Reworking a small helical binder for glutathione peroxidase, one variant at a time

The target is glutathione peroxidase, an enzyme that reduces peroxides using glutathione or a related thiol donor. The binder is a 94-residue protein built from short helices. Every structure and every binding effect described here is calculated; none has been tested at the bench.

Target, glutathione peroxidase: MKLYLFTLIPILSMSLSASPSLYEHKLISIDGESTSLSDHKGKVILMVNVASRCGFTRQYKGLEELYKQYKDQGLVVCGFPCNQFGGQEPGSESEILSFCSSKFGVTFPMYSKIEVNGPNRHPLYEAIIGEKGPLKGNIKWNFGKILIGKDGQPIERFGSMTSPSSKKLIKAIEEAIES

Starting binder: MEEKLLKQLKALEEDDEDAKEMLKDLKKIKPENYGEDVAKLAKKYGDNIDEILFAAGVMAYLKGNKEIAEKFYDLFMYGDLGDDFDYDAIIKLQ

The two are predicted to dock like this:
Amino acid sequence: MKLYLFTLIPILSMSLSASPSLYEHKLISIDGESTSLSDHKGKVILMVNVASRCGFTRQYKGLEELYKQYKDQGLVVCGFPCNQFGGQEPGSESEILSFCSSKFGVTFPMYSKIEVNGPNRHPLYEAIIGEKGPLKGNIKWNFGKILIGKDGQPIERFGSMTSPSSKKLIKAIEEAIES
Amino acid sequence: MEEKLLKQLKALEEDDEDAKEMLKDLKKIKPENYGEDVAKLAKKYGDNIDEILFAAGVMAYLKGNKEIAEKFYDLFMYGDLGDDFDYDAIIKLQ
């Protein structure tokens, strides 16, 4: 039978195909500017779907503290407003920005409101949590978290009840920074 | 309303095993010492006081205790839940 080294070569090439795709998805900043995650290339990225009227909205304080503690070590927190969970982000981008900056002192990047589940899911989330994504499965609630490594690859997801100050999240961030 | 809140609690349980454990402990709390027992869980889970208070309020509402649910909502929404938080504020919600 012809089952020699030819079957191994395709497996190796598959591992090289995914690397830069997350940086290519078009985003709009909360200020209305066209951008992408390429602005954060080489950093560890914590993506968080957020809401202003959620029971977990106080996590903004912890996320800002986390960002300030690790930003000089290569962490960025990226907030994605989303109205899909309880309708808890109904406001305009300017209202959302005013709320999070004035009430919680948020300085990390914020983006325009997107959908994270369903047929109109933003391509960035589709690439991570869609049927072919490395961390597939719908976002469950507000303040779900996705950790992206310095190479732009998804590492791990954390649920809404995982506080920004939790030891497991901090450990995962520190390990991603050091890798 | 009740169906939405039950769906929300189920979604949180499905997020991860830590959330499942926290919510399981909260479900065991009886109404007689609700504030005191919630304060104990908030201390046990340390960094999750905001999440514990939210879930405790939802569970009080689902059990028909509207007055306790409103007190937890007020503490959660308007309370100072920082590092110096006084856990006696939770106990007083009974």
């Amino acid at each position: 039978m012809k089952l020699y080294l030819f079957t191994l070569i395709p497996i190796l090439s598959m591992s090289l195909s995914a690397s830069p795709s997350l940086y290519e998805h078009k985003l709009i900043s909360i200020d209305g500017e066209s951008t992408s995650l390429s602005d954060h290339k080489g950093k560890v990225i914590l993506m968080v779907n957020v809401a202003s009227r959620c029971g977990f909205t106080r996590q903004y304080k912890g996320l800002e503290e986390l960002y300030k503690q690790y930003k000089d070590q290569g962490l960025v927190v990226c907030g994605f407003p989303c109205n899909q969970f309880g309708g808890q982000e109904p406001g305009s981008e300017s209202e959302i920005l005013s709320f999070c900056s004035s009430k919680f002192g948020v300085t990390f990047p914020m983006y325009s409101k997107i959908e994270v589940n369903g047929p109109n899911r933003h391509p960035l989330y589709e690439a991570i949590i869609g049927e072919k994504g490395p961390l597939k499965g719908n976002i469950k609630w507000n303040f779900g978290k996705i950790l992206i490594g310095k190479d732009g690859q998804p590492i791990e997801r954390f649920g809404s009840m995982t506080s920004p100050s939790s030891k497991k999240l901090i450990k995962a961030i520190e390990e991603a920074i050091e890798s | 309303m009740e169906e939405k809140l039950l769906k929300q609690l189920k979604a949180l349980e499905e997020d991860d095993e830590d959330a499942k454990e926290m919510l399981k402990d909260l479900k065991k709390i009886k109404p007689e010492n609700y504030g005191e027992d919630v304060a104990k869980l908030a201390k046990k889970y340390g960094d999750n006081i905001d999440e514990i208070l939210f879930a405790a309020g939802v569970m009080a509402y689902l059990k028909g205790n509207k007055e306790i649910a409103e007190k937890f909502y007020d503490l959660f929404m308007y309370g100072d839940l920082g590092d110096d938080f006084d856990y006696d504020a939770i106990i007083k919600l009974q």

In the starting model, the binder lays helices 1, 2 and 4 across a patch made mostly of target loops. From helix 1, Gln8 and Leu12 lie against the target's Trp141, and Leu12 also reaches Phe56 and Met161. Asp15 sits by Lys140 and Gly159 and hydrogen-bonds to Ser160. On helix 2, Asp18 forms a salt bridge with Lys168, while Ala19, Met22 and Leu23 cover Met161. On helix 4, Asp50 pairs with Arg58, Glu51 hydrogen-bonds to Gln59, and Phe54 rests on Gly55 and Phe56. This design is the first parent; a variant replaces it only if it is predicted to bind better.

What if Asp15 loses its charge, in a variant carrying D15Q and D83F? The binder's Asp15 touches the target's Lys140 and Gly159 and hydrogen-bonds to both the backbone and side chain of Ser160; Asp83, on helix 6, touches nothing on the target. The variant is expected to be a much weaker binder, so the parent stays. The model finds no reliable placement for it, so its contacts can't be read. One possible reason is the loss of a negative charge beside Lys140, though two edits came together.

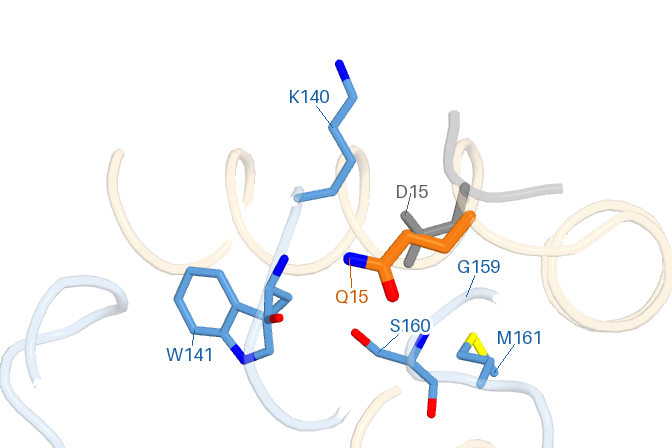
Close-up of D15Q, laid onto the earlier design's pose, with the old side chain gray, the new one orange and target residues Lys140, Trp141, Gly159, Ser160 and Met161 blue. The close-ups each come from a single predicted structure, whose polar contacts are dashed; the text counts only contacts that most of the models share.

Can a charge sit against Trp141? The next variant combines Q8E on helix 1 with G46D in a loop. Gln8 lies against Trp141, and Gly46 has no steady contact. The predicted effect is negative, and the parent is kept. Again no dependable pose emerges, so the contacts can't say which edit is at fault.

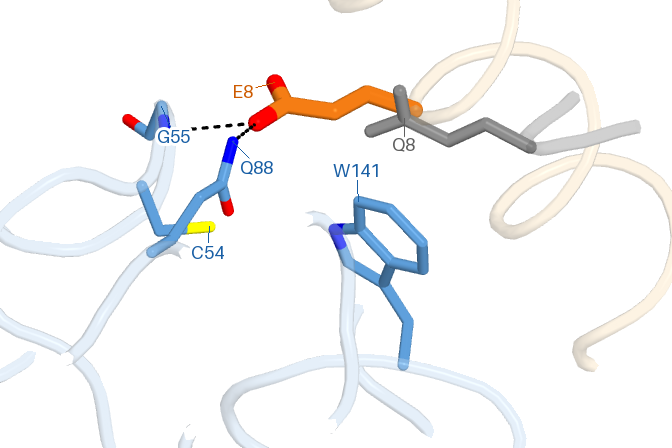
Close-up of Q8E, with target residues Cys54, Gly55, Gln88 and Trp141.

What does a greasy residue do near the start of helix 1? This variant pairs K4L with D86N on helix 6, and neither Lys4 nor Asp86 touches the target in the parent. It is superior by the score and becomes the new parent. Leu4 now rests against Trp141, while Asn86 still touches nothing. A nonpolar side chain likely suits this broad aromatic surface better than a charged lysine.

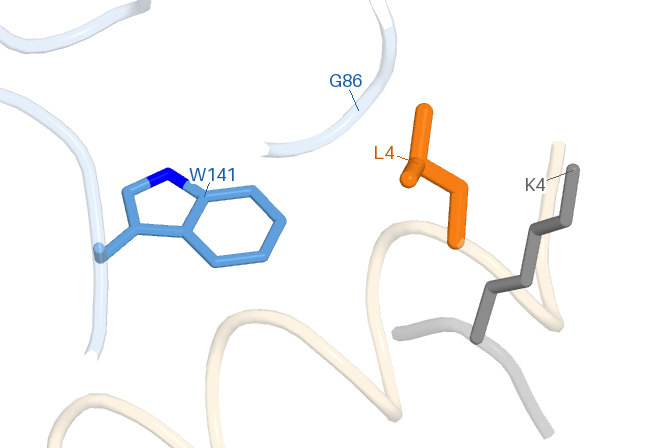
Close-up of K4L, with target residues Gly86 and Trp141.

Would a hydroxyl be tolerated on the ring at position 54? The edits are F54Y on helix 4 and D83F on helix 6. Phe54 covers Gly55 and Phe56; Asp83 is free of the target. The variant is predicted to strengthen binding and is carried forward. Tyr54 keeps both contacts, Leu4 now also reaches Gly86, and Asp15 loses its bond to the Ser160 side chain but keeps the one to its backbone. Tyrosine keeps the aromatic ring, which probably explains why the contact survives; the source of the gain is less clear.

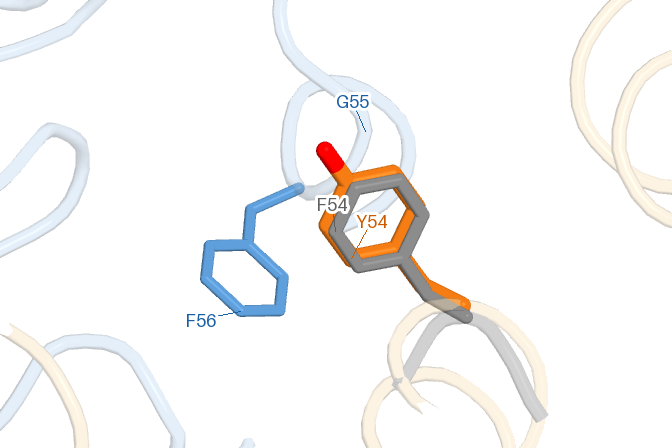
Close-up of F54Y, with target residues Gly55 and Phe56.

How does Q8E fare in this new parent, now alongside M22Q? Gln8 lies against Trp141, and Met22, on helix 2, covers Met161. This time the predicted effect is positive, and the variant becomes the parent. Glu8 stays against Trp141 and adds a hydrogen bond to it, and Ala11 joins in on the same residue. Gln22 has only a faint contact with Met161, and Asp47 loses a backbone hydrogen bond to Ser163. The new bond to Trp141 may account for the gain, but M22Q is not isolated from it.

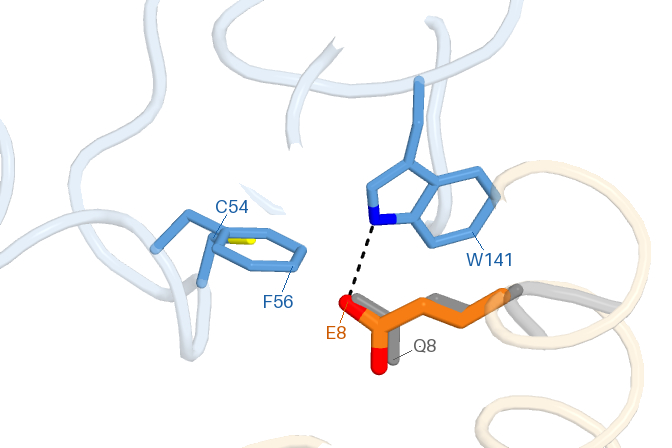
Close-up of Q8E, with target residues Cys54, Phe56 and Trp141.

Does D15Q do better here, joined by N48D? Asp15 touches Lys140 and Gly159 and bonds to the Ser160 backbone. Asn48, in the loop before helix 4, bonds to the backbone of Met161. The variant is expected to be a weaker binder, and the parent holds. Yet Gln15 keeps the old contacts and adds the Ser160 side chain, while Asp48 switches its bond to the backbone of Ser163. The contact count does not explain the loss; giving up a negative charge near Lys140 might.

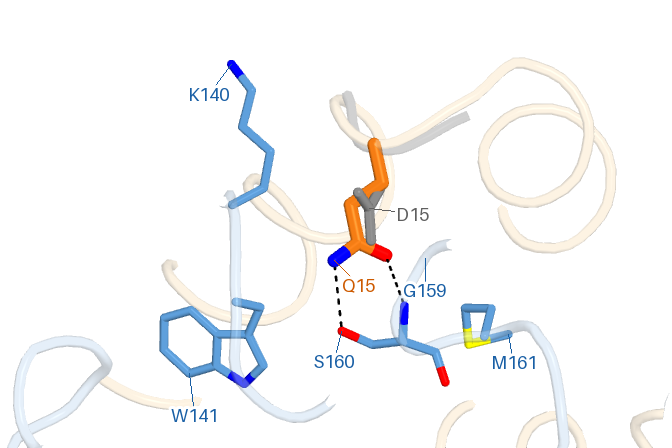
Close-up of D15Q, with target residues Lys140, Trp141, Gly159, Ser160 and Met161.

What if D15Q comes with an edit away from the interface, D84N on helix 6? Asp15 has the same contacts as before, and Asp84 has none. By the score this variant is inferior, so the parent remains. Gln15 again gains contact with Ser160, and Asn84 stays clear of the target. With so quiet a partner, suspicion falls on position 15, where the lost charge is again a plausible cause.

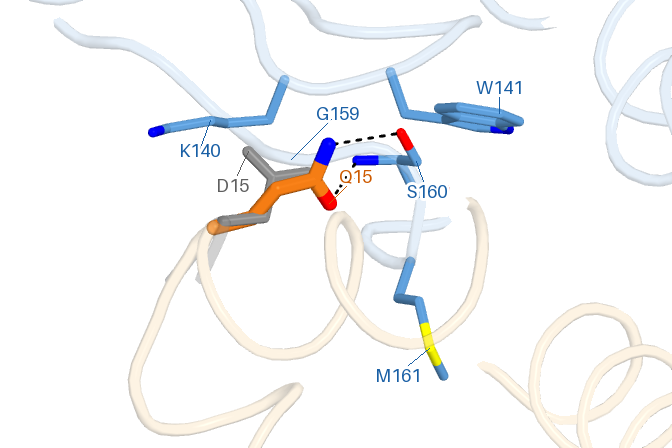
Close-up of D15Q beside target residues Lys140, Trp141, Gly159, Ser160 and Met161.

And if D15Q is joined by D50A? In the parent, Asp15 sits by Lys140 and Gly159, and Asp50, on helix 4, forms a salt bridge with Arg58. The variant is predicted to weaken binding severely, and the parent is unchanged. Gln15 makes its usual contacts, but Ala50 leaves only a glancing touch on Arg58. Alanine has no charge to offer that arginine, which probably adds to the damage.

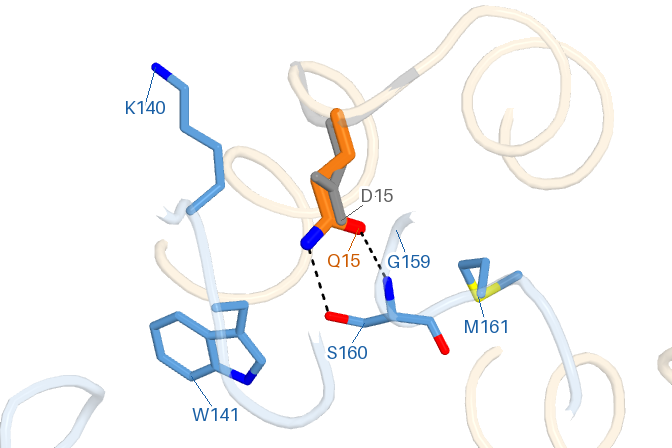
Close-up of D15Q as it meets target residues Lys140, Trp141, Gly159, Ser160 and Met161.

Does a new acid elsewhere make up for D15Q? Here the second edit is N65D, in a loop where Asn65 touches nothing on the target; Asp15 starts with the same contacts as before. The predicted effect is negative, and the parent stays. Gln15 holds its place, Leu12 gains Trp141, and Asn48 gains the backbone of Ser163. More contacts, yet a poorer prediction: a charge far from Lys140 seems a poor substitute for one beside it.

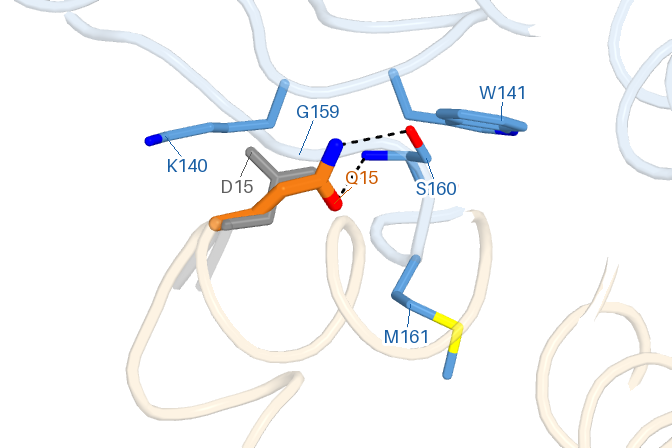
Close-up of D15Q near target residues Lys140, Trp141, Gly159, Ser160 and Met161.

Could aromatic rings serve better at two polar positions? The variant carries E8W and N48Y. Glu8 touches Trp141 and hydrogen-bonds to it; Asn48 bonds to the Met161 backbone. It is expected to be a far weaker binder, so the parent is retained. No trustworthy pose results. Both new side chains are much bulkier, and crowding is a reasonable guess.

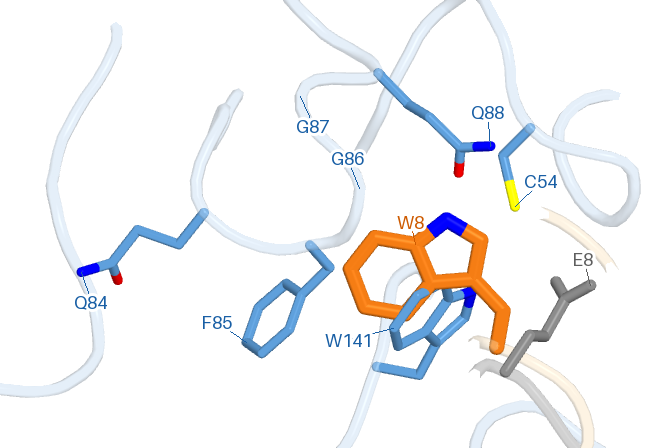
Close-up of E8W, laid onto the earlier design's pose, with target residues including Gly86, Gln88 and Trp141.

What happens when the ring at position 54 goes, in Y54N with E14D? Tyr54 covers Gly55 and Phe56, while Glu14, on helix 1, only grazes Lys140. This variant is inferior by the score, and the parent stands. Asn54 keeps Gly55 but loses Phe56, Asp14 still only grazes Lys140, and Glu8 loses its bond to Trp141. A small polar side chain probably covers Phe56 poorly.

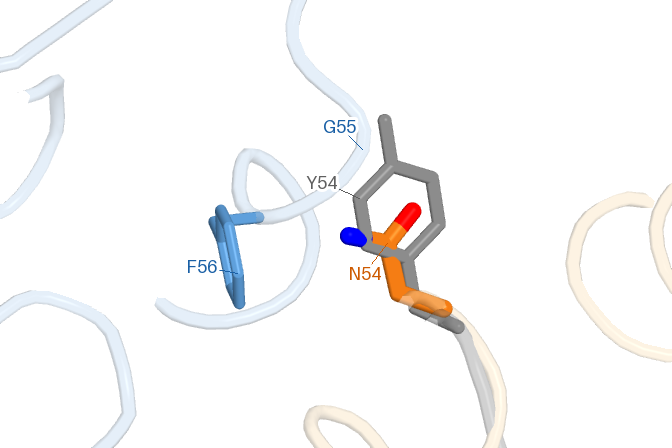
Close-up of Y54N, with target residues Gly55 and Phe56.

Is Leu4 still needed, and can Asp18 be longer? The edits are L4N and D18E. Leu4 rests on Gly86 and Trp141, and Asp18 makes a salt bridge with Lys168. The variant is predicted to weaken binding; the parent remains. Asn4 loses all steady contact, while Glu18 keeps the salt bridge. Asn48 gains the Ser163 backbone and the binder's Asp80 gains the target's Lys61, without rescuing the prediction. Losing nonpolar cover at Trp141 is the likelier cause.

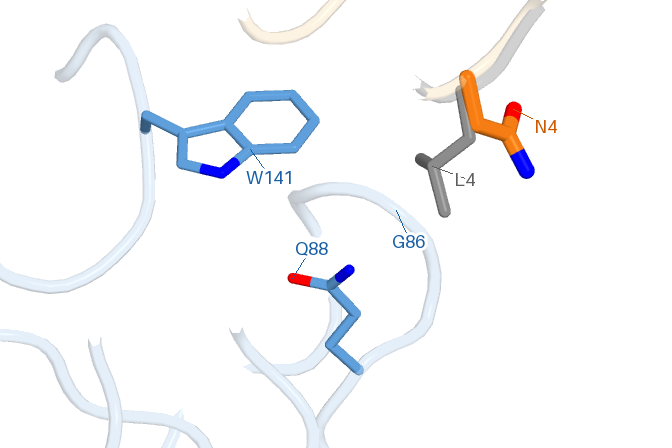
Close-up of L4N, with target residues Gly86, Gln88 and Trp141.

Can leucine replace polar groups at both 47 and 54? The edits are D47L and Y54L. Asp47, in the loop before helix 4, now touches Ser166 and Lys167, and its side chain bonds to the Lys167 backbone; Tyr54 covers Gly55 and Phe56. The predicted effect is strongly negative, and the parent is kept. No pose can be relied on. Leucine can neither hydrogen-bond as Asp47 does nor offer a ring like Tyr54, though the blame can't be divided.

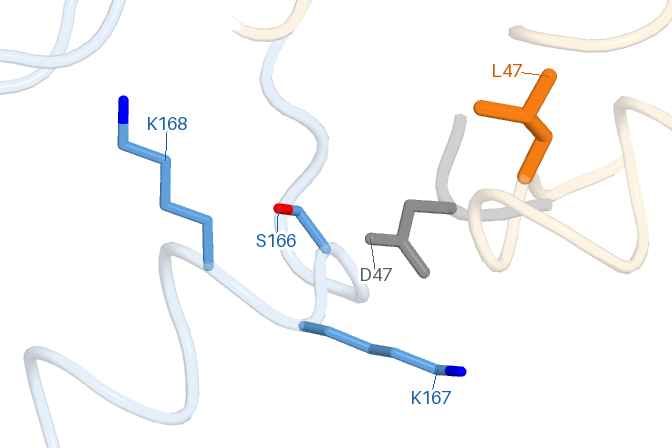
Close-up of D47L, with target residues Ser166, Lys167 and Lys168.

What of histidine at 47, with leucine at 8? For D47H and E8L, the starting contacts are Asp47 with Ser166 and Lys167, and Glu8 with Trp141. The variant is expected to bind much more weakly, leaving the parent in place. Its placement is unreliable too. Both edits remove an acid, one of them close to lysines, which may be part of the trouble.

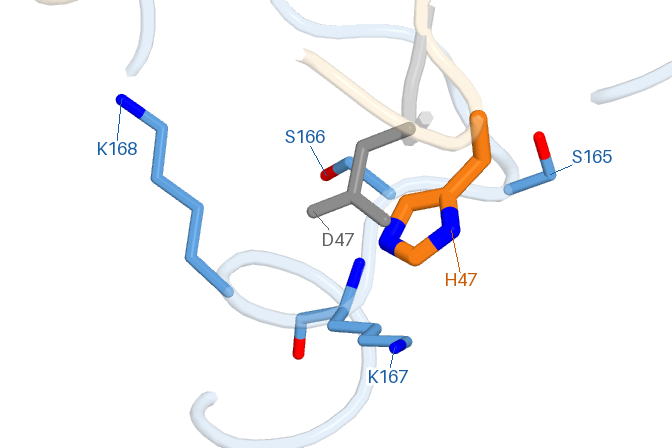
Close-up of D47H, laid onto the earlier design's pose, with target residues Ser165, Ser166, Lys167 and Lys168.

Can adding a hydroxyl at 76 help, as F76Y with E14F? Phe76, on helix 5, touches Gly55 and Arg58 and makes a backbone hydrogen bond to Arg58; Glu14 only grazes Lys140. By the score the variant is far inferior, and the parent stays. Tyr76 keeps all this and adds a bond to the Gly55 backbone, Glu51 and Met77 gain bonds as well, and Phe14 still only grazes Lys140. The contacts do not explain this result.

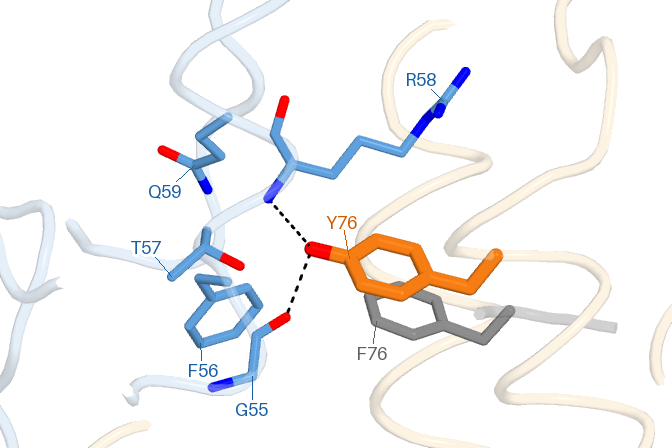
Close-up of F76Y, with target residues Gly55, Phe56, Thr57, Arg58 and Gln59.

What if the ring at 76 disappears, in F76Q with E8G? Phe76 touches Gly55 and Arg58, and Glu8 bonds to Trp141. The variant is predicted to weaken binding, so the parent holds. Gln76 keeps the backbone bond to Arg58 and reaches the Gly55 backbone, but loses the ring's packing. Gly8 hardly meets Trp141, and Leu4 lets go of it, though Leu12 gains it. With no side chain, glycine likely leaves Trp141 less well covered.

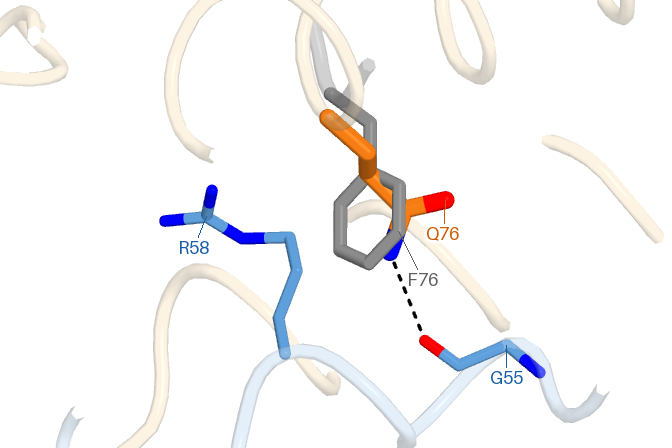
Close-up of F76Q, with target residues Gly55 and Arg58.

Is the charge alone enough at 47? D47E keeps it on a longer side chain, and comes with E14I. Asp47 touches Ser166 and Lys167 and bonds to the Lys167 backbone; Glu14 grazes Lys140. The variant is expected to be a much weaker binder, and the parent is untouched. No dependable pose is found. Glutamate's extra length may fit poorly, but E14I could equally be to blame.

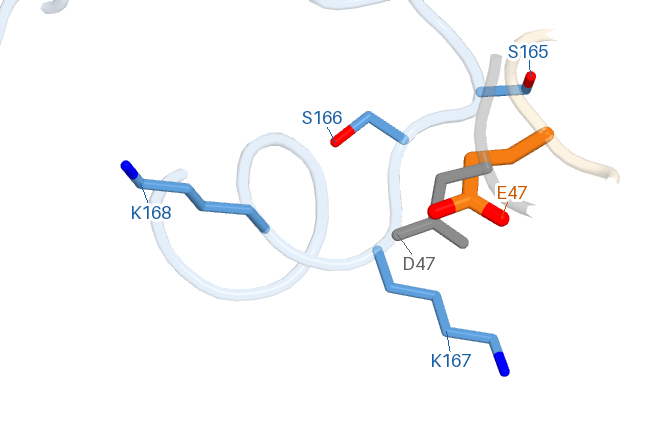
Close-up of D47E, with target residues Ser165, Ser166, Lys167 and Lys168.

Finally, does a large ring suit 47, in D47W with F83Y? Asp47 has the same contacts as before, and Phe83 has none. The predicted effect is sharply negative, and the parent stays. Trp47 only brushes Met161, and Tyr83 touches nothing. Gln22 gains Met161, but Asp18 trades its Lys168 salt bridge for a bond to Thr162, and Asn48 loses the Met161 backbone. So large and uncharged a side chain is probably a poor replacement for a small acid here.

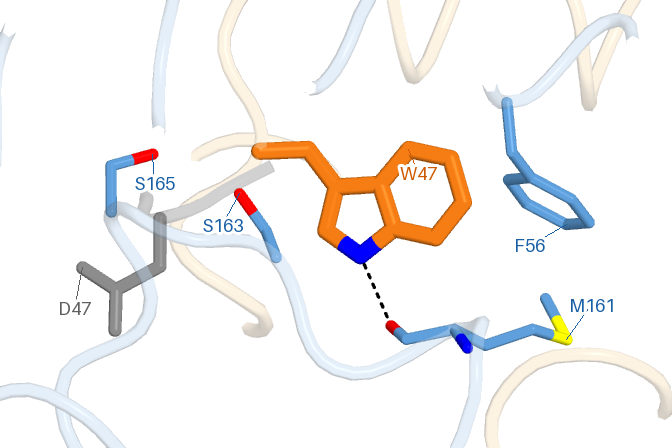
Close-up of D47W, with the old binder laid onto the new pose and target residues Phe56, Met161, Ser163 and Ser165.

The best design overall is therefore the parent that came out of the Q8E and M22Q variant. It carries K4L, Q8E, M22Q, F54Y, D83F and D86N, and is predicted to bind far more strongly than the starting design.

Final binder: MEELLLKELKALEEDDEDAKEQLKDLKKIKPENYGEDVAKLAKKYGDNIDEILYAAGVMAYLKGNKEIAEKFYDLFMYGDLGFDFNYDAIIKLQ

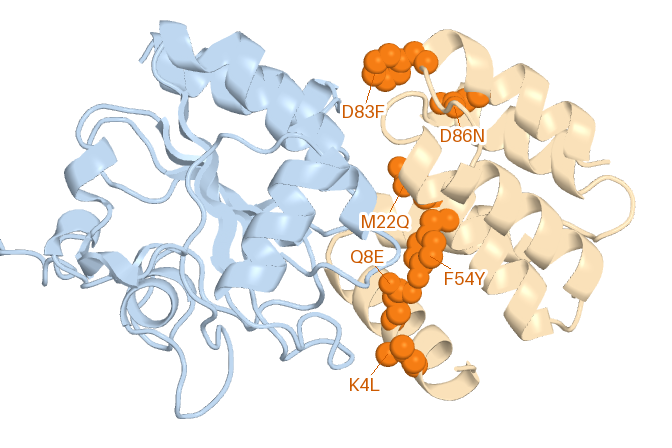
The whole final complex, with the target pale blue, the binder pale orange and the side chains that differ from the start shown as orange spheres.

What does this target want from a binder? The predictions favor a nonpolar side chain at position 4, resting on Trp141 and Gly86, with Glu8 beside it to hydrogen-bond to Trp141. Glu8 is favored only in the later parent, since the same edit did poorly earlier with G46D. Tryptophan, leucine and glycine at position 8 all came out worse, each with a partner edit. At 54, an aromatic ring over Gly55 and Phe56 is favored over asparagine or leucine, and Phe76 is best left alone.

Acids matter where the target is basic. Asp15 near Lys140 is the most consistent case: glutamine was worse in all five pairings, even when it made more contacts. Asp50 opposite Arg58 looks important, and Asp18 opposite Lys168 is worth keeping. Asp47 seems particular about both charge and size, since leucine, histidine, glutamate and tryptophan all did far worse, though never alone. Asn48 is also safest kept.

The things to avoid are losing acids beside the target's lysines and arginine, putting bulk at 8 or 47, and trusting contact counts alone. Most edits came in pairs, so these are leanings, and testing each edit singly would sharpen them.